The target is the siderophore-interacting protein of Bartonella.

Target sequence: MSKDPFAILDQEDHMRGMEKVEMRIVDKWQPFANLVRVKGRINPTDSKMWQKPNVAVRIDVETIEGKRPTSRVYTVRKYDPSTQTVEIDFVIHKDGLAMRWLNDAKIGSTTFMVGPRPHFIPDENCPFPTLFFADETAIPAIYSILQQWPKGEKAKLYIECGNGAAVDELPKIEGVEHFVYIRKQNEEAGKTGYLVKSAESYLEADKYQIWVACEREETRKIRKHFMNVCALPKDKINAIGYWRYGTSSTQIDAARLEYYTKIVSQGNGLEEFDEFDLPI

Starting minibinder sequence: MTREEKIERLIDYLLRGGPQAERYTDDDGKVVITGDGMDVLSVTKKEFYEILKVAVKALKEEQ

Here is the predicted structure of the unmutated complex.
């Protein structure tokens, strides 16, 4: 009997609803400083999956003959089924593979991407208001969520960003309050502490649900606060680190490959898998 | 997606997932890989180890 380590992919569709699509750029512009917005045409198999709020894609940002493509995760800010177009925002904040791809990309350029991946949204069946804690990397996700915001639902949005124009684009909805911190020129993203301090001001949060998307270490601090100080159960807290201060995606990937290479070469099996939380 | 595309995708997610990919052991002792706020893969520790052997080999051979 042959054991196939990928047999799980045949028994469960862990990638249910996702497809590989080619995106053709039809427009590329800067709606405001430090952000590039791309509109791309796709030909999806199932349009309904792309119409869900807060879907993510993995965009191929480097392809080298004979190697697997390198991809990076981005949010579909908006999908228009009548034109089969996606809008994707690229925050300009560092040089890297995605920024080089973006700089080279022109109207008519194509790349492959995999999606749509439904990303976390507030539980629509939860009777409690949502507390959002986000930086500008998550504004496209919030935009998509608010475009389909359930009538009468309440929220408090704690947003840190470098350019207030990004927040100005968000839908204005009764019962959705904005608490915005615009970074000063001498302040670095991921270092102000505004989002963490805002979260820590809640000593009790049993009548809220929590949504967090910002720098990885700030995200972990916010999650820990609501779990440990406010004693919220895990199913009330949705928290994802979108980026990590001081470490590029390439550096993280290299560290993971090195770490798992060591685990595999040691051959210690079950004991080596008790500690999966990577420090980086 | 084809099976080959799913395998390529899984390798990329496991080892090239960036800061959004996290891993933890759940209450049942399974390895859960979380990406983009969703559970991507939920497997036994033995299954995860076998997948990792293939993924590491594939990426090292590209170098």
């Amino acid at each position: 009997m042959s054991k196939d380590p990928f047999a799980i992919l045949d028994q469960e569709d862990h990638m249910r609803g996702m497809e590989k699509v080619e995106m053709r750029i039809v427009d590329k512009w800067q709606p405001f400083a430090n952000l590039v917005r791309v509109k791309g045409r796709i030909n999806p198999t199932d349009s309904k999956m792309w119409q869900k709020p807060n879907v993510a894609v993995r965009i191929d940002v480097e392809t080298i003959e004979g190697k697997r493509p390198t991809s990076r995760v981005y949010t579909v800010r908006k999908y228009d089924p009548s034109t089969q177009t996606v809008e994707i925002d690229f925050v300009i904040h560092k040089d890297g593979l995605a920024m080089r791809w973006l700089n080279d990309a022109k109207i008519g350029s194509t790349t492959f991407m995999v999606g749509p991946r439904p990303h976390f949204i507030p539980d629509e069946n939860c009777p409690f208001p949502t507390l959002f804690f986000a930086d500008e990397t998550a504004i496209p996700a919030i935009y998509s969520i608010l475009q389909q915001w359930p009538k009468g639902e309440k929220a408090k949005l704690y947003i840190e960003c470098g350019n207030g124009a990004a927040v100005d684009e968000l839908p204005k909805i009764e019962g959705v309050e904005h608490f915005v911190y615009i970074r000063k020129q001498n302040e670095e993203a991921g270092k102000t502490g505004y989002l963490v301090k805002s979260a820590e001001s809640y000593l009790e949060a049993d009548k809220y649900q929590i949504w967090v998307a910002c720098e990885r270490e700030e995200t972990r601090k916010i999650r820990k606060h609501f779990m440990n100080v406010c004693a919220l159960p895990k199913d009330k807290i949705n928290a994802i680190g979108y980026w990590r201060y001081g470490t590029s995606s390439t550096q993280i990937d290299a560290a993971r490959l090195e770490y798992y290479t060591k685990i595999v070469s040691q051959g210690n099996g079950l004991e080596e898998f008790d500690e999966f939380d990577l420090p980086i | 997606m084809t099976r080959e595309e799913k395998i390529e995708r899984l390798i990329d997610y496991l080892l090239r997932g960036g800061p959004q990919a996290e891993r933890y052991t759940d209450d049942d002792g399974k390895v859960v890989i979380t990406g983009d706020g969703m559970d991507v893969l939920s497997v036994t520790k033995k299954e995860f180890y076998e997948i990792l052997k293939v993924a590491v080999k594939a990426l090292k051979e590209e170098q």

All structures and binding effects here are computed rather than measured, and they may be mistaken.

We begin with I11V+L52Q, which the calculation strongly disfavors. In the starting design, our template, Ile11 on the first helix rests against target Arg68, and Leu52 on the second meets target Tyr260 and Val264. The variant has no reliable pose. A shorter side chain and a polar amide plausibly weaken that packing, though we cannot separate their effects.

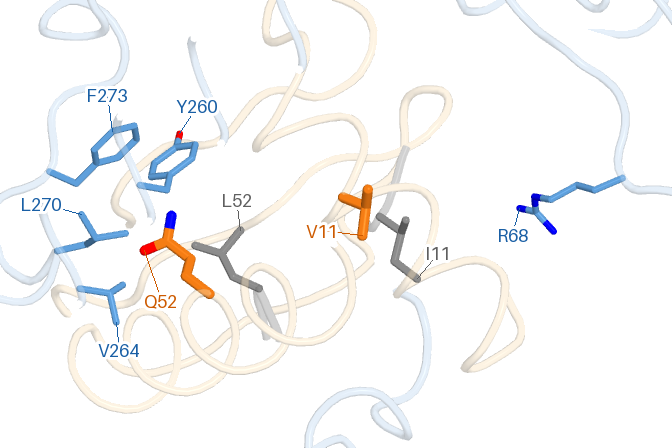
I11V+L52Q near target Arg68, Tyr260 and Val264, with old side chains gray, new ones orange and target residues blue. Dashes in these pictures mark polar contacts in a single prediction; the text goes by what most predictions agree on, which may be fewer bonds.

With D12K+D36P, predicted binding is greatly reduced. Binder Asp12 only grazes target Arg58, but Asp36, in a binder loop, touches target Val73, forms a salt bridge with Arg117 and makes a backbone hydrogen bond to His119. The variant cannot be placed with confidence. Proline lacks both the charge and the backbone NH, so it is the likelier culprit.

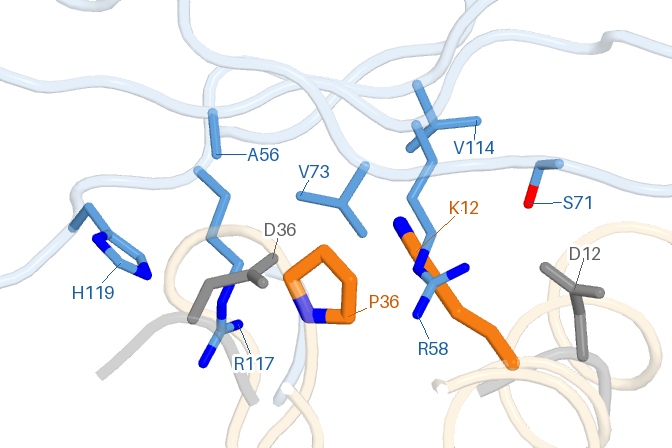
D12K+D36P laid onto the template's pose, near target Arg58, Val73, Arg117 and His119.

R16Y+Q20N is disfavored. In the template, Arg16 only brushes the target, while Gln20 lies against target Val73, Ile240 and Tyr242. The shorter asparagine may not reach that patch, but the new pose is too uncertain to tell.

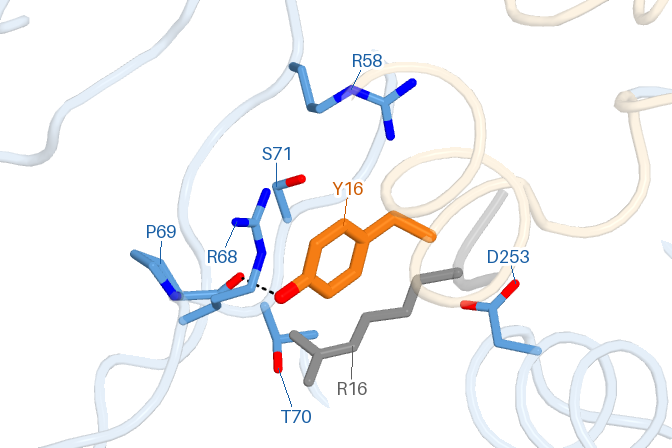
R16Y among target Arg58, Arg68, Pro69 and Asp253.

Now take R16N alone: predicted binding is greatly improved. Where arginine made glancing contact, Asn16, near the end of the first helix, hydrogen bonds through its backbone to target Arg58 and through its side chain to the backbone of Ser71. A compact amide seems to suit this exposed main chain. The pose shifts, bringing binder Tyr13 onto target Arg256 and Tyr260, while binder Met1, Ile7 and Glu8 lose packing. This becomes the template.

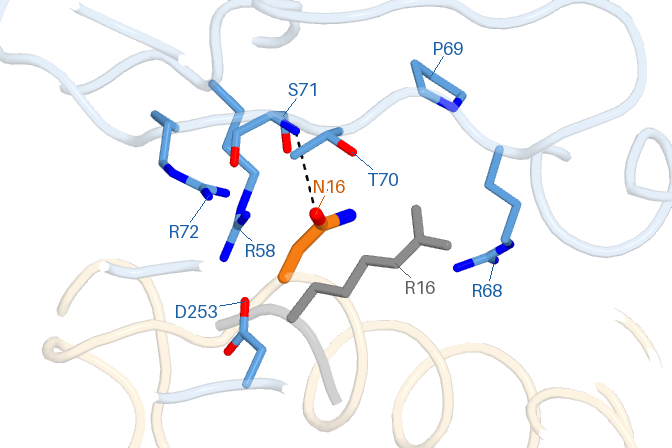
R16N beside target Arg58, Pro69 and Ser71.

The calculation strongly disfavors E22Q+K45Y+K53D. The template's Glu22 and Lys45 form salt bridges with target Arg223 and Asp274, respectively, and its Lys53 leans on target Val264. No dependable pose emerges. Removing those charges or setting a carboxylate beside valine could contribute.

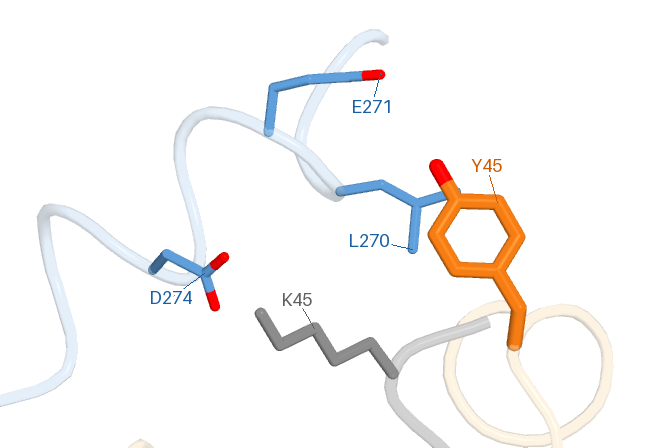
K45Y laid onto the template's pose, near target Leu270, Glu271 and Asp274.

I11F+Y13N+N16Y sharply reduces predicted binding. The edits enlarge the side chain facing target Arg68, remove the ring lying on Arg256 and Tyr260, and replace the amide bonded to Ser71. Any of these might explain why the variant finds no convincing placement.

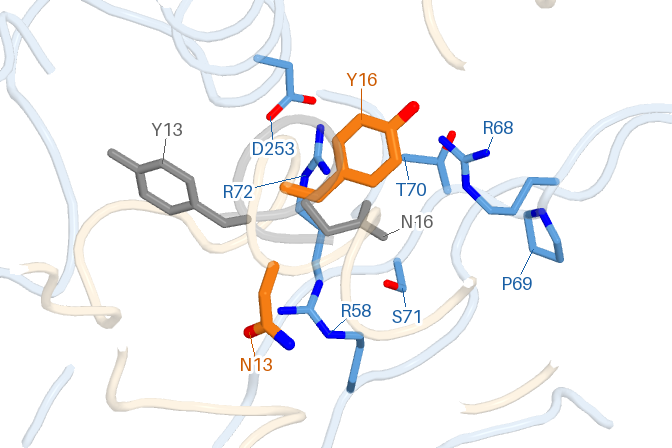
Y13N+N16Y, with target Arg58, Ser71 and Asp253.

E4D leaves predicted binding essentially unchanged, and we keep the template. Binder Glu4 touches target Ile8, whereas the shorter Asp4 has no steady partner. Salt bridges from binder Arg23 to target Asp277 and from binder Lys45 to target Asp274 also disappear, which suggests that these contacts matter little.

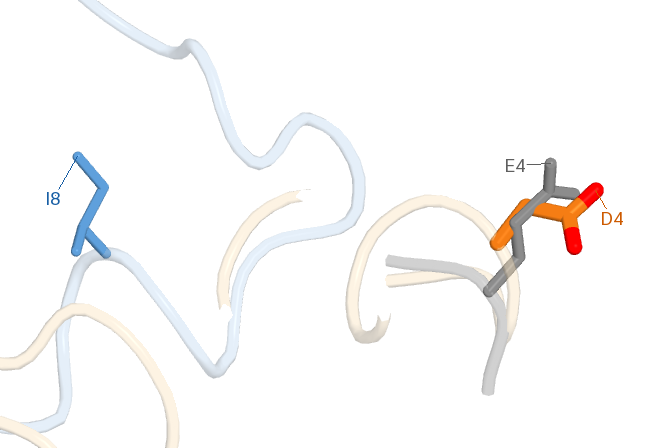
E4D next to target Ile8.

For P19Y, predicted binding is reduced. Pro19, in the loop after the binder's first helix, nestles against target Tyr242, Trp243 and Ile252, with a backbone hydrogen bond to Arg216. Tyrosine keeps all this, adds packing against target Arg244, Ser248 and Ser249, and bonds to the backbone of Thr247 and Ser249. The contacts don't explain the result; perhaps proline's rigidity holds the loop in shape.

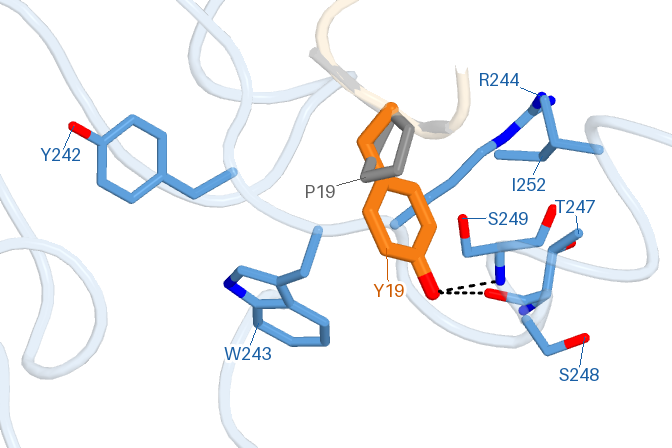
P19Y among target Tyr242, Trp243, Ser249 and Ile252.

F48I is heavily disfavored. Phe48, on the binder's second helix, sits against target Tyr260 and Phe273, and with isoleucine the pose becomes uncertain. Since this edit stands alone, we can infer that hydrophobicity is not enough: these aromatic neighbors probably need the reach and flat face of a ring.

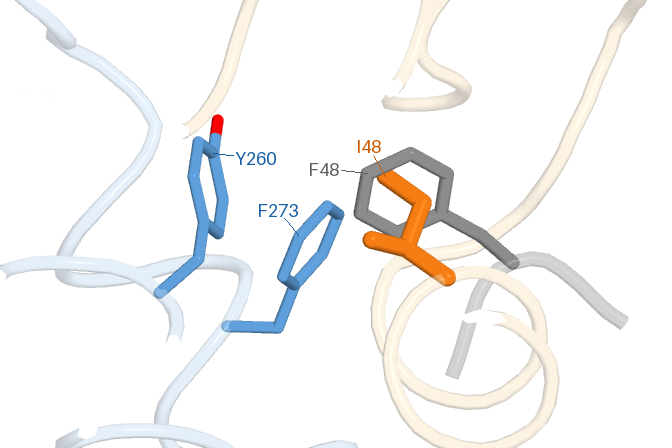
F48I laid onto the template's pose, beside target Tyr260 and Phe273.

N16S reduces predicted binding. Serine preserves the backbone hydrogen bond to target Arg58 but loses the bond to the backbone of Ser71. Being small and polar is apparently insufficient, and asparagine's extra reach may be what counts.

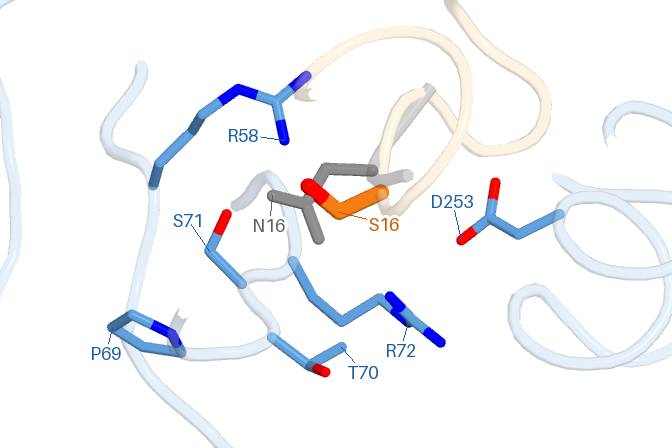
N16S near target Arg58 and Ser71.

Y13F+E22R+Y49K is favored by the calculation. Binder Phe13 still lies on target Arg256 and Tyr260, without tyrosine's hydrogen bond. Binder Arg22 trades the salt bridge with target Arg223, now a nearby like charge, for packing against Phe6 and Pro279. Binder Lys49 only skims target Leu270, where tyrosine rested. The pose also shifts: binder Arg23 reaches target Leu270 and the backbone of Glu271, and binder Tyr24 takes over from Phe48 on target Phe273. Closer engagement of this first strand may explain the gain, but no single edit can claim it. All three enter the template.

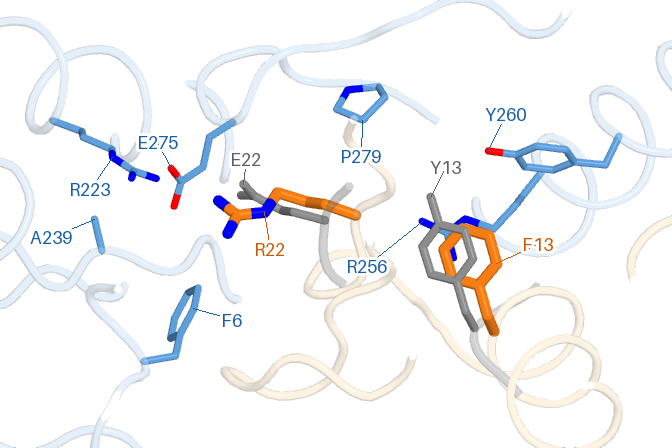
Y13F+E22R, with target Phe6, Arg223, Arg256, Tyr260 and Pro279.

Predicted binding is much reduced by L14V+M38R+K53L. Binder Leu14 spans target Leu257 and Tyr260, while valine reaches only Leu257. On the binder's third strand, Met38 touches target Leu9 and Arg117; arginine leaves Leu9 for Pro118 and His119, and brings positive charge beside Arg117. Binder Leu53 meets target Val264 just as lysine did. Binder Tyr24 also loses target Phe273 and Asp274, so lost packing and charge repulsion are both candidates.

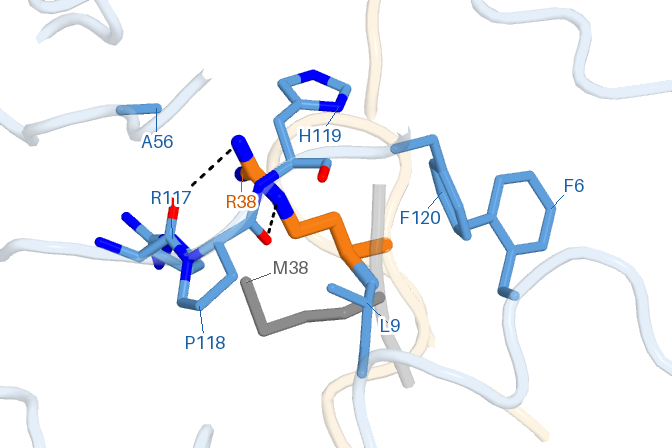
M38R among target Leu9, Arg117, Pro118 and His119.

R9M+N16M+M38W is strongly disfavored. In the template, Arg9 touches target Met15, and Asn16 now bonds to target Arg58, Pro69 and Ser71. The variant yields no trustworthy pose. Methionine cannot reproduce the amide's hydrogen bonds, and tryptophan may crowd target Arg117, though neither effect is isolated.

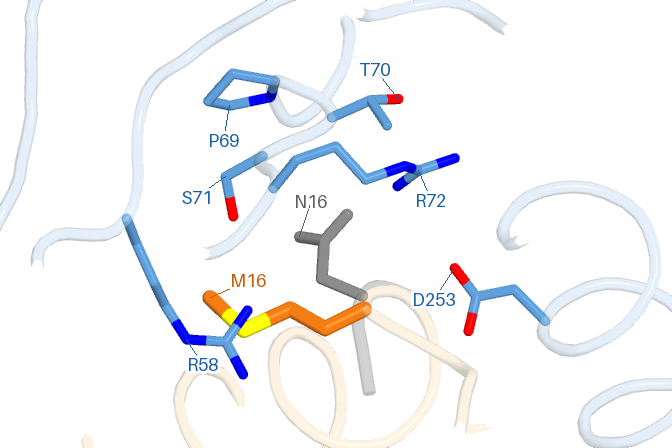
N16M laid onto the template's pose, near target Arg58, Pro69 and Ser71.

With G35M+L59I, predicted binding is improved, and both edits are kept. On the binder's second helix, Ile59 settles against target Leu257, which leucine scarcely reached. On its second strand, Gly35 grazed target Arg117, and Met35 merely grazes Arg58. Binder Met38 gains target Pro118, while binder Asp12 loses a salt bridge to target Arg58 and binder Leu15 leaves target Arg68. Snugger hydrophobic packing is a plausible reason, but we cannot divide the credit.

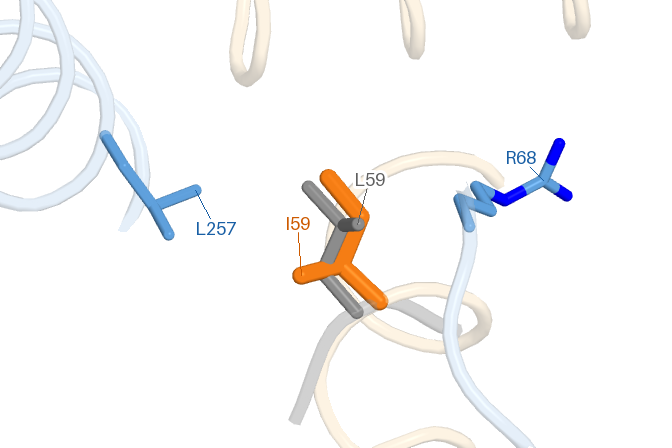
L59I beside target Arg68 and Leu257.

The best design overall thus carries Y13F+R16N+E22R+G35M+Y49K+L59I. Its modelled interface is confident, and its predicted binding is greatly improved over the start.

Final sequence: MTREEKIERLIDFLLNGGPQARRYTDDDGKVVITMDGMDVLSVTKKEFKEILKVAVKAIKEEQ

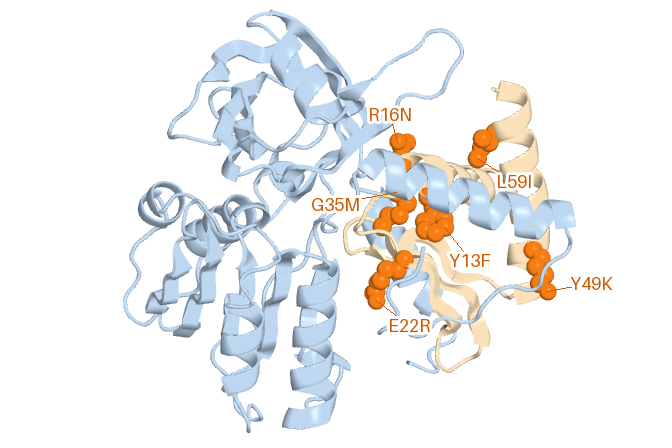
The whole final complex, with the target pale blue, the binder pale orange and side chains that differ from the start as orange spheres.

So what does this target want from a binder? The predictions most clearly favor asparagine at binder position 16, bonding to the target backbone at Pro69 and Ser71; proline at 19, against target Tyr242 and Trp243; and phenylalanine at 48, beside target Tyr260.

With less certainty, since the evidence comes from combined edits, they favor hydrophobic side chains at binder positions 13, 14, 52 and 59, covering the target helix that bears Leu257, Tyr260 and Val264. They likewise favor binder Asp36 and Met38 beside target Arg117, and a first strand lying along the target loop around Phe273.

The predictions argue against arginine or serine at binder position 16, tyrosine at 19 and isoleucine at 48. They also caution against judging by contacts alone: a salt bridge can vanish at no apparent cost, and a larger side chain can touch more of the target yet fare worse.